Client: The target is a protein adenylyltransferase: MSTKESIIDKLRGELPYLKQKFKIKKIGLFGSYIRGEQRDESDVDIFMEFEKPIGLEFMDLIDYLENLLEKKVDILTPEGINSIRIEQIARNIERSIVYV

The starting nanobody is: EVQLVESGGGVVQPGRSLRLSCAASGFTISNNHMHWVRQAPGKGLEWIGNISRRGYLLYNPSLKSLVTISRDDSTNTLYLQMNSLRAEDTAIYYCARTGYSGGDDDDDYGNYWGKGTLVTVSS

Folding the sequences together gives this model.
């Protein structure tokens, strides 16, 4: 069974690698896993901020995370938050992030 | 069978706009991460941007002001809008799928790329 705590533990264990390989500044969880509303098929919603502009390595990052977590992953960035049209949804996401 | 077919390329004058399409079959684009990538003659691959399963957008910062990615779930089609084209935008443009799909079929698993569509920006 995948819980908020199990996902965080997996990410925390790989954090030095993720930061070094993908230049990640911040990584956190939000969405159904944080609310305890996840189902077995639920996507893991991950918030990320990068130290440097990203490129092709973003494709590798998606694959890496999904293999690590054995779950579908959706990645939200600060730019992605700015693209959310309903401001209250964007604010609620920002307030709900549990950082690793 | 997973297929990605890009279209809309061709010869275009500098300063013009162009919209590329990527028709997907064998999978649902909204269940996957979709990307646009380009390769200029004699250069390596350049990632343009991504639209996530939930529709979150992320762009290569150097191209962010020039491109817009969108998708139409009803036609299972990914789009790349390009504006103010310059000679340096001449490239083969590819759409790609990444991510773990969760399916039992090999076609639902791994990275998939289209064959590309050539855009030539020339006077």
């Amino acid at each position: 069974m995948s819980t908020k705590e199990s996902i965080i533990d997996k990410l925390r264990g790989e954090l030095p690698y993720l930061k070094q390989k993908f230049k990640i500044k911040k990584i956190g969880l939000f969405g159904s896993y944080i609310r305890g509303e996840q189902r077995d098929e639920s996507d893991v919603d991950i918030f990320m901020e990068f130290e440097k502009p990203i490129g092709l390595e973003f494709m590798d990052l998606i694959d890496y995370l999904e293999n690590l977590l054995e779950k579908k992953v959706d990645i939200l960035t600060p730019e992605g938050i700015n693209s959310i049209r309903i401001e209250q949804i964007a604010r609620n996401i920002e307030r709900s992030i549990v950082y690793v | 069978e997973v297929q990605l077919v890009e279209s809309g390329g061709g010869v275009v004058q500098p300063g013009r706009s162009l919209r590329l399409s990527c028709a997907a079959s064998g999978f649902t684009i909204s269940n996957n991460h979709m990307h646009w990538v380009r390769q200029a003659p004699g250069k390596g691959l350049e990632w343009i941007g991504n639209i996530s399963r939930r529709g979150y957008l992320l762009y290569n910062p150097s191209l962010k002001s020039l491109v817009t990615i969108s998708r139409d779930d009803s036609t299972n089609t990914l789009y790349l809008q390009m504006n103010s084209l310059r000679a340096e935008d001449t490239a083969i443009y590819y759409c790609a799928r990444t991510g773990y799909s969760g399916g039992d079929d090999d076609d639902d698993y791994g990275n998939y790329w289209g064959k590309g569509t050539l855009v030539t920006v020339s006077s």

Consultant: Every structure and binding outcome here is computed rather than measured.

Client: Numbering each chain sequentially, which direction does binding move with phenylalanine in place of the nanobody's His33?

Consultant: Upward, in the prediction. This CDR1 position trades a hydrogen bond to the target's Val73 backbone for broader packing, adding target Phe58, Val73, Asp74 and Ile75 to Ile62. A nonpolar ring probably suits this largely hydrophobic patch. This design becomes the reference, on which we build.

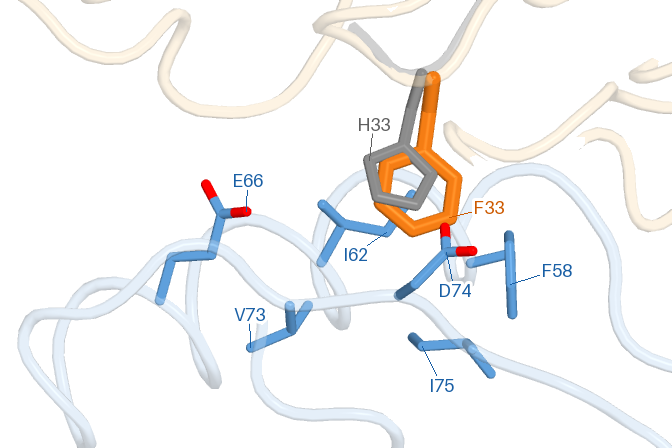
Phenylalanine (orange) in place of His33 (gray), with target residues including Phe58, Ile62 and Ile75 (blue). Here and below, any dashes link polar atoms that lie close in one sampled model; the discussion ignores those that don't recur across predictions.

Client: Are leucine in place of Phe33 and arginine in place of Gly102 expected to enhance or reduce affinity?

Consultant: They are expected to reduce it greatly. Leucine keeps only target Ile62 of the ring's partners, while CDR3 position 102 merely grazes target Lys72 either way. Lost packing is plausible, though neither change is isolated.

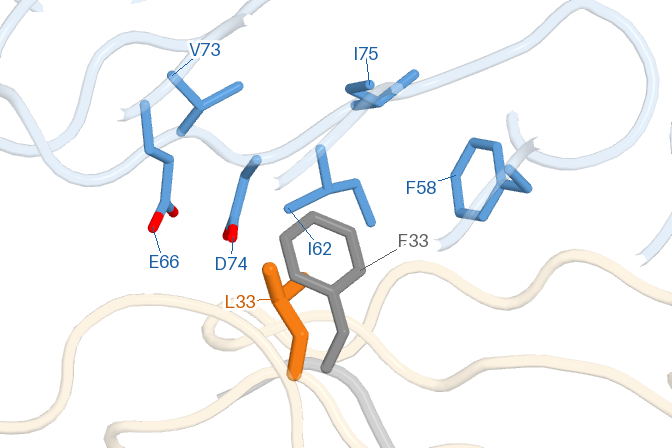
Leucine in place of Phe33, with target Phe58, Ile62 and Val73.

Client: Do glycine in place of Arg53 and phenylalanine in place of Tyr56 reduce binding?

Consultant: Yes, predicted binding falls sharply. In CDR2, glycine gives up a salt bridge to target Glu66, packing against Lys72 and hydrogen bonds to Val73 and Asp74. Phenylalanine keeps target Leu76 but loses Asp74. Either loss could matter.

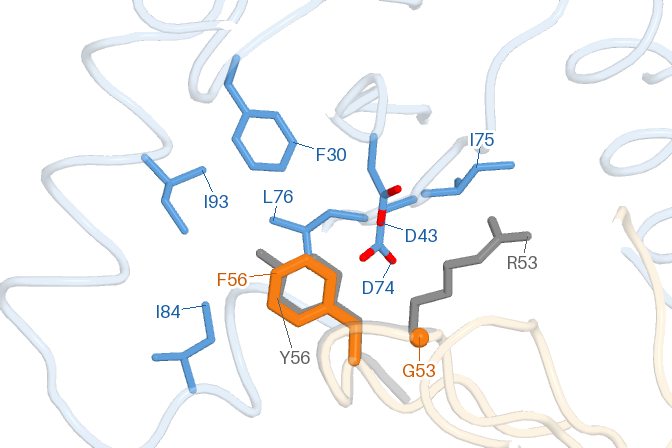
Glycine in place of Arg53 and phenylalanine in place of Tyr56, with target Asp74 and Leu76.

Client: Which way does binding move with leucine in place of Tyr56 and tryptophan in place of Tyr100?

Consultant: Far downward, as modelled. Tyr56 rests against target Asp74 and Leu76, whereas leucine hardly reaches Leu76. In CDR3, tryptophan preserves the contacts with target Glu66 and Lys72, so suspicion falls on the leucine, without proof.

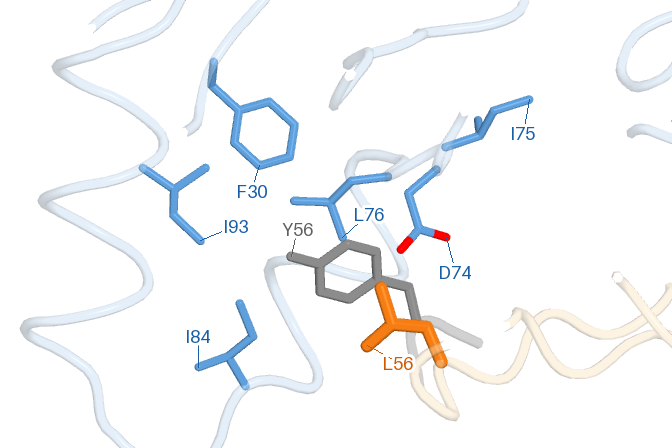
Leucine in place of Tyr56, with target Asp74 and Leu76.

Client: Are glutamate in place of Phe33 and glycine in place of Ser52 affinity-enhancing or affinity-reducing?

Consultant: Expected to be strongly reducing. The nanobody cannot be placed reliably, so its new contacts are unknown. Charge in a hydrophobic patch could hurt, as could losing serine's hydrogen bond from CDR2 to target Asp74.

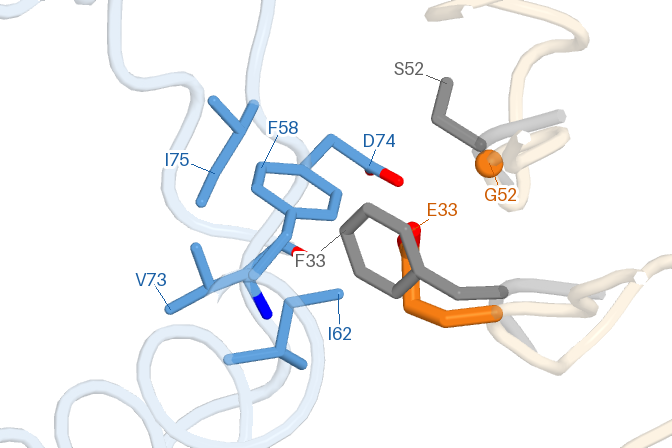
Glutamate in place of Phe33 and glycine in place of Ser52, with target Ile62 and Asp74.

Client: Do phenylalanine in place of Tyr56 and glycine in place of Tyr109 reduce binding?

Consultant: Yes, in the prediction. Phenylalanine keeps target Asp74 and Leu76 and adds Phe30 and Ile84, while CDR3 position 109 has no lasting contact either way. The contacts don't explain the decline.

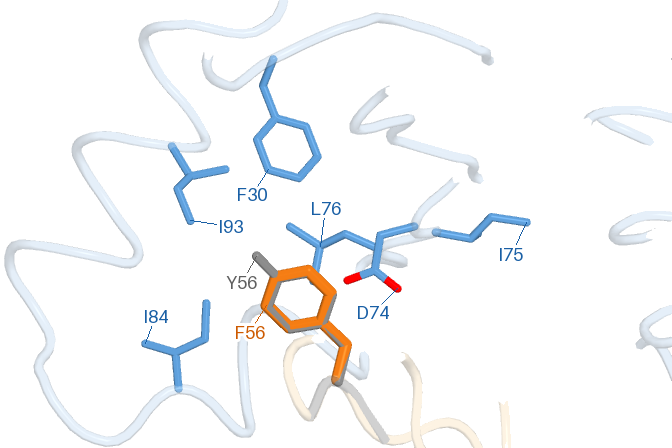
Phenylalanine in place of Tyr56, with target Phe30, Leu76 and Ile84.

Client: Where does binding go with asparagine in place of Tyr56?

Consultant: Steeply downward, as computed. Asparagine hydrogen-bonds to target Asp74, but the ring's packing on Asp74 and Leu76 disappears, as do backbone hydrogen bonds from nanobody Arg53 and Arg54 to that aspartate. The ring may help seat CDR2 against this target strand.

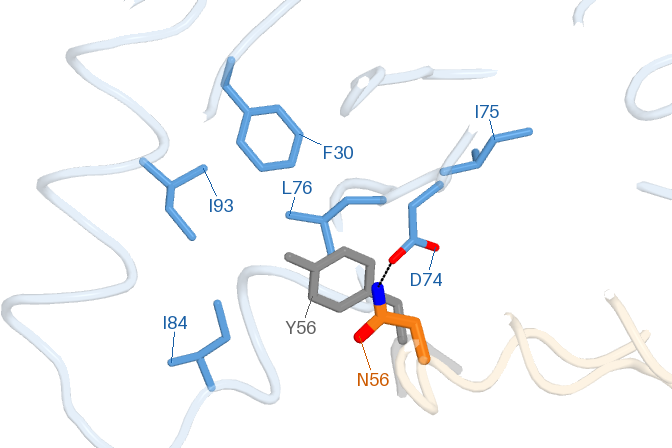
Asparagine in place of Tyr56, with target Asp74 and Leu76.

Client: Is arginine in place of Tyr100 expected to be affinity-enhancing or affinity-reducing?

Consultant: Expected to be neither. The backbone hydrogen bond to target Glu66 and packing on Lys72 persist, and added packing against Glu66 and Glu70 brings no clear benefit. The reference keeps tyrosine.

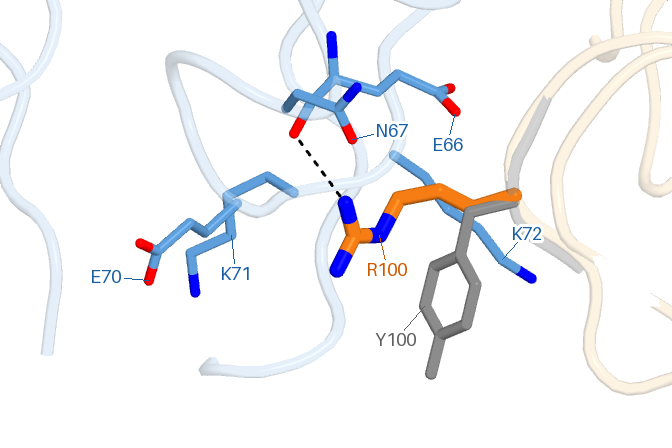
Arginine in place of Tyr100, with target Glu66, Glu70 and Lys72.

Client: Does arginine in place of both Tyr100 and Asn111 reduce binding?

Consultant: No, it increases predicted binding. In CDR3, Asn111 only hydrogen-bonds to target Asp63. Arginine forms salt bridges with target Asp60 and Asp63, lies against Met59 and hydrogen-bonds to its backbone. Since Arg100 alone is neutral, the gain probably comes from Arg111 complementing this acidic helix. Both arginines enter the reference.

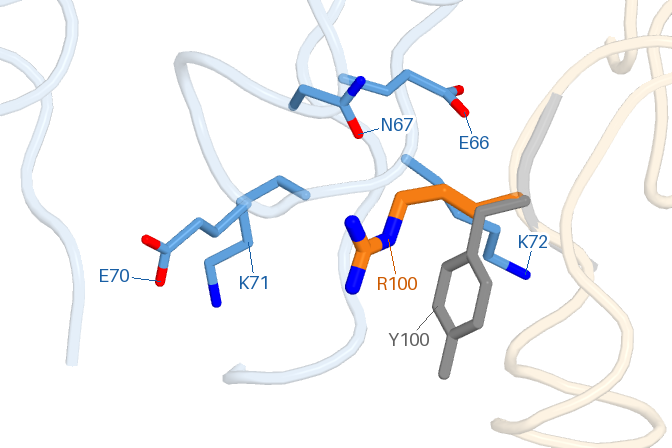
Arginine in place of Tyr100, with target Glu66, Glu70 and Lys72.

Client: Which direction does binding take with arginine in place of Ser52 and histidine in place of Leu57?

Consultant: Sharply downward, in the prediction, and no dependable bound arrangement emerges. In the reference, Ser52 hydrogen-bonds to target Asp74, while Leu57, also in CDR2, only skims the surface. Arginine may be too bulky, but that is conjecture.

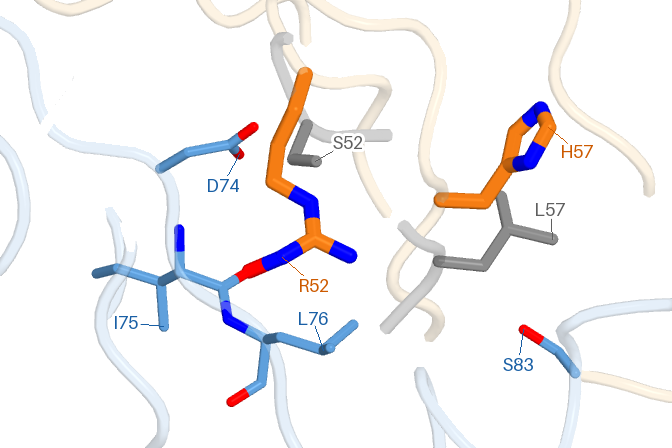
Arginine in place of Ser52 and histidine in place of Leu57, with target Asp74 and Ser83.

Client: Should leucine in place of Arg54 and tyrosine in place of Gly99 enhance or reduce affinity?

Consultant: A large reduction is expected. Leucine retains CDR2's contacts with target Asp74 but loses the salt bridge to Asp45. Tyrosine adds bulk to CDR3 yet, like glycine, makes little contact. Their effects cannot be separated.

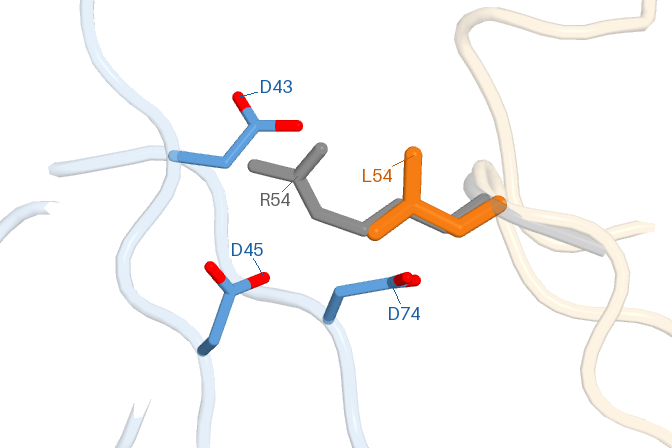
Leucine in place of Arg54, with target Asp45 and Asp74.

Client: Do asparagine in place of Arg54 and arginine in place of Leu57 reduce binding?

Consultant: Yes, modelled binding weakens. Asparagine adds a hydrogen bond to target Asp74 but also forfeits the Asp45 salt bridge, and nanobody position 57 stays peripheral. This acidic spot seems to prefer a positive partner.

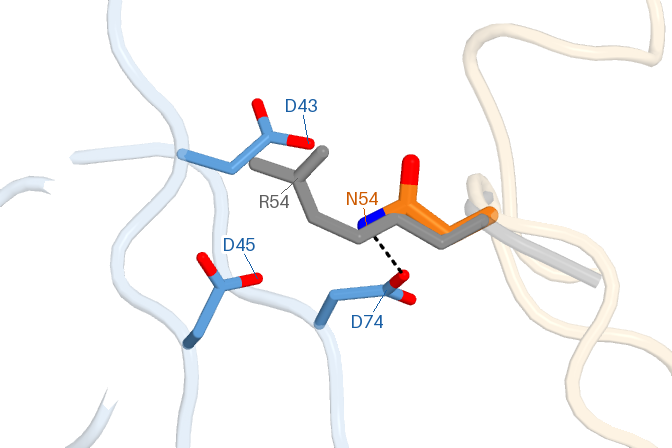
Asparagine in place of Arg54, with target Asp45 and Asp74.

Client: Which way does binding move with glycine in place of Ser52 and glutamate in place of Arg111?

Consultant: Far downward, as predicted. Glycine drops the hydrogen bond to target Asp74, and glutamate puts negative charge beside target Asp60 and Asp63, replacing salt bridges with likely repulsion. Both may contribute.

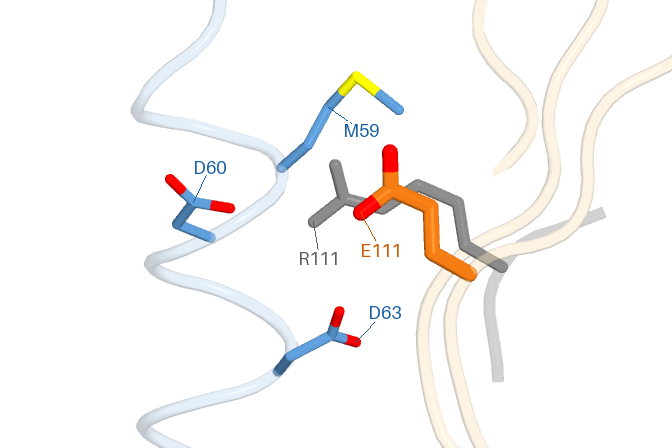
Glutamate in place of Arg111, with target Met59, Asp60 and Asp63.

Client: Is leucine in place of Arg111 affinity-enhancing or affinity-reducing?

Consultant: Expected to be reducing. Leucine loses both salt bridges and the hydrogen bond, and only brushes target Met59. A hydrophobic side chain apparently cannot stand in for arginine's charge and reach.

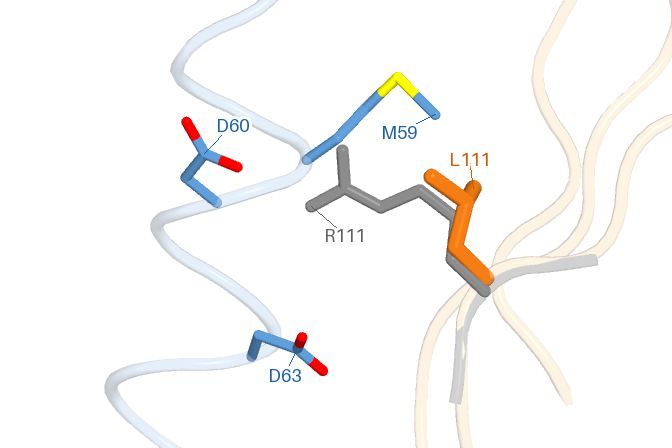
Leucine in place of Arg111, with target Met59, Asp60 and Asp63.

Client: Does asparagine in place of Leu57 reduce binding?

Consultant: Yes, computed binding drops. Both residues only graze target Thr77, Glu79 and Gly80, so local contacts offer no explanation. Elsewhere, nanobody Arg111 loses its hydrogen bond to target Met59.

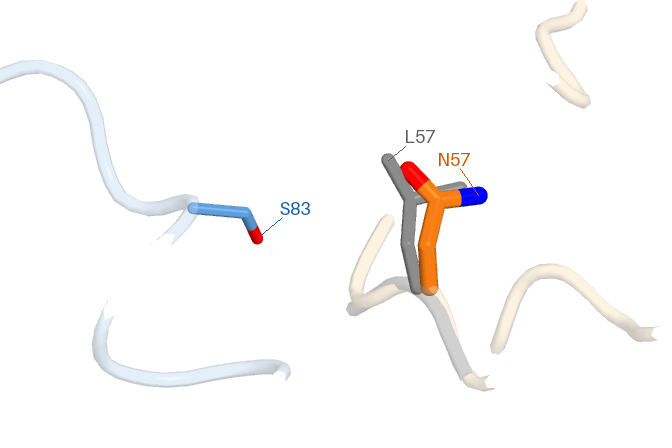
Asparagine in place of Leu57, with target Ser83.

Client: Where does binding go with tryptophan in place of Arg53 and tyrosine in place of Arg100?

Consultant: Steeply downward, in the prediction. Tryptophan lies against target Asp43, Lys72 and Asp74, but sacrifices the Glu66 salt bridge and the hydrogen bond to Val73's backbone. Given the earlier tie between tyrosine and arginine at nanobody position 100, losing Arg53 is the likelier cause.

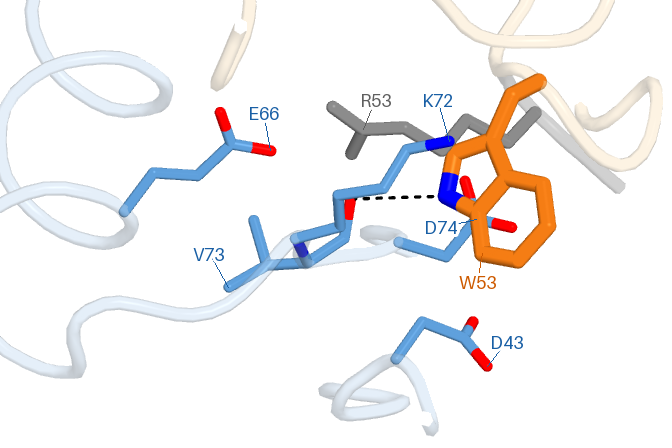
Tryptophan in place of Arg53, with target Glu66, Lys72 and Val73.

Client: Are tyrosine in place of Leu58 and glycine in place of Tyr109 expected to enhance or reduce affinity?

Consultant: Expected to enhance it. In CDR2, tyrosine keeps leucine's contacts with target Phe58, Thr77 and Glu79 and also reaches Phe50, although some packing elsewhere is lost. Glycine removes only a glancing contact with target Asn67. The added aromatic contact may help, but neither change is tried alone. Both join the reference.

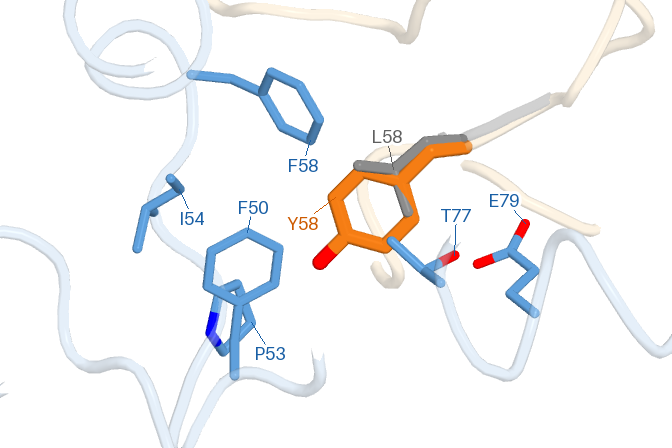
Tyrosine in place of Leu58, with target Phe50, Phe58, Thr77 and Glu79.

Client: Does tyrosine in place of Ser52 reduce binding?

Consultant: Yes, heavily, as modelled. The ring meets target Asp74, Ile75 and Leu76, but hydrogen bonds to Asp74 from both the serine and the nanobody's Arg53 backbone vanish. This position seems to need a small hydrogen-bonding residue.

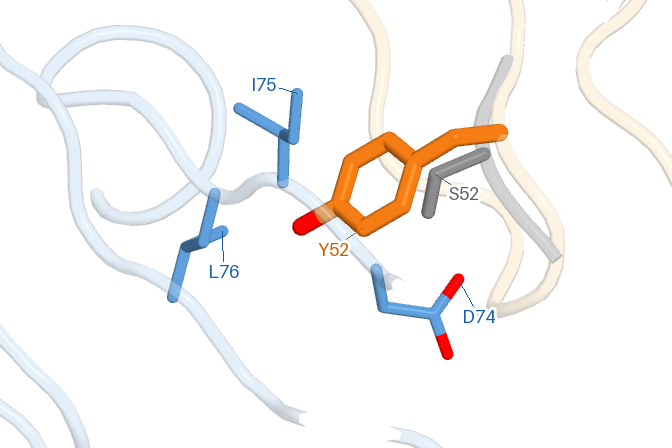
Tyrosine in place of Ser52, with target Asp74, Ile75 and Leu76.

Client: Which direction does binding move with tyrosine in place of Arg100 and histidine in place of Arg111?

Consultant: Downward, in the prediction. Tyrosine preserves the backbone hydrogen bond to target Glu66. Histidine touches target Met59 and hydrogen-bonds to Asp63 but, being mostly uncharged, lacks both salt bridges, which probably explains the decline.

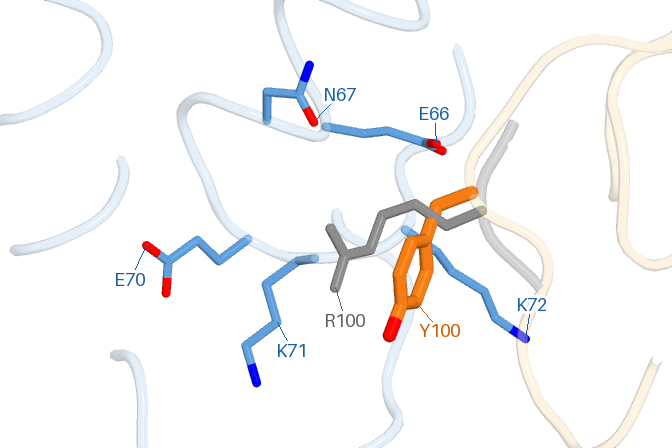
Tyrosine in place of Arg100, with target Glu66, Glu70 and Lys72.

Client: Which design is best overall?

Consultant: The current reference, carrying Phe33, Tyr58, Arg100, Gly109 and Arg111. It is predicted to bind far better than the start, with a confidently modelled interface: EVQLVESGGGVVQPGRSLRLSCAASGFTISNNFMHWVRQAPGKGLEWIGNISRRGYLYYNPSLKSLVTISRDDSTNTLYLQMNSLRAEDTAIYYCARTGRSGGDDDDDGGRYWGKGTLVTVSS

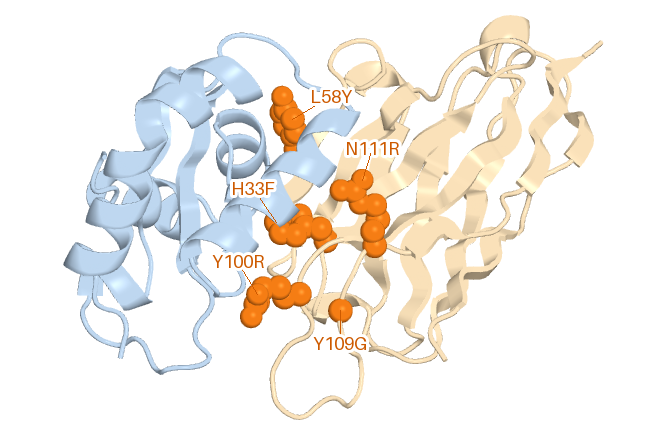
The whole complex, with the target pale blue, the nanobody pale orange and side chains differing from the start as orange spheres.

Client: What does this target want from a binder?

Consultant: The predictions favor aromatic rings at three nanobody positions: Phe33 against target Ile62 and Ile75, Tyr56 against target Asp74 and Leu76, and probably Tyr58 against target Phe50. They favor arginines facing the target's acids, with 53 at Glu66, 54 at Asp45, and 111 at Asp60 and Asp63. Small, polar Ser52 suits target Asp74.

Nanobody position 100 bonds through its backbone and accepts tyrosine or arginine. Framework residues Val37, Leu45, Trp47 and Trp113 cover the target's hydrophobic Leu56, Phe58 and Met59, though no trial probes them.

The predictions argue against bulk at 52, smaller nonaromatic residues at 33 or 56, asparagine at 57, and removing or reversing the positive charges that form those salt bridges.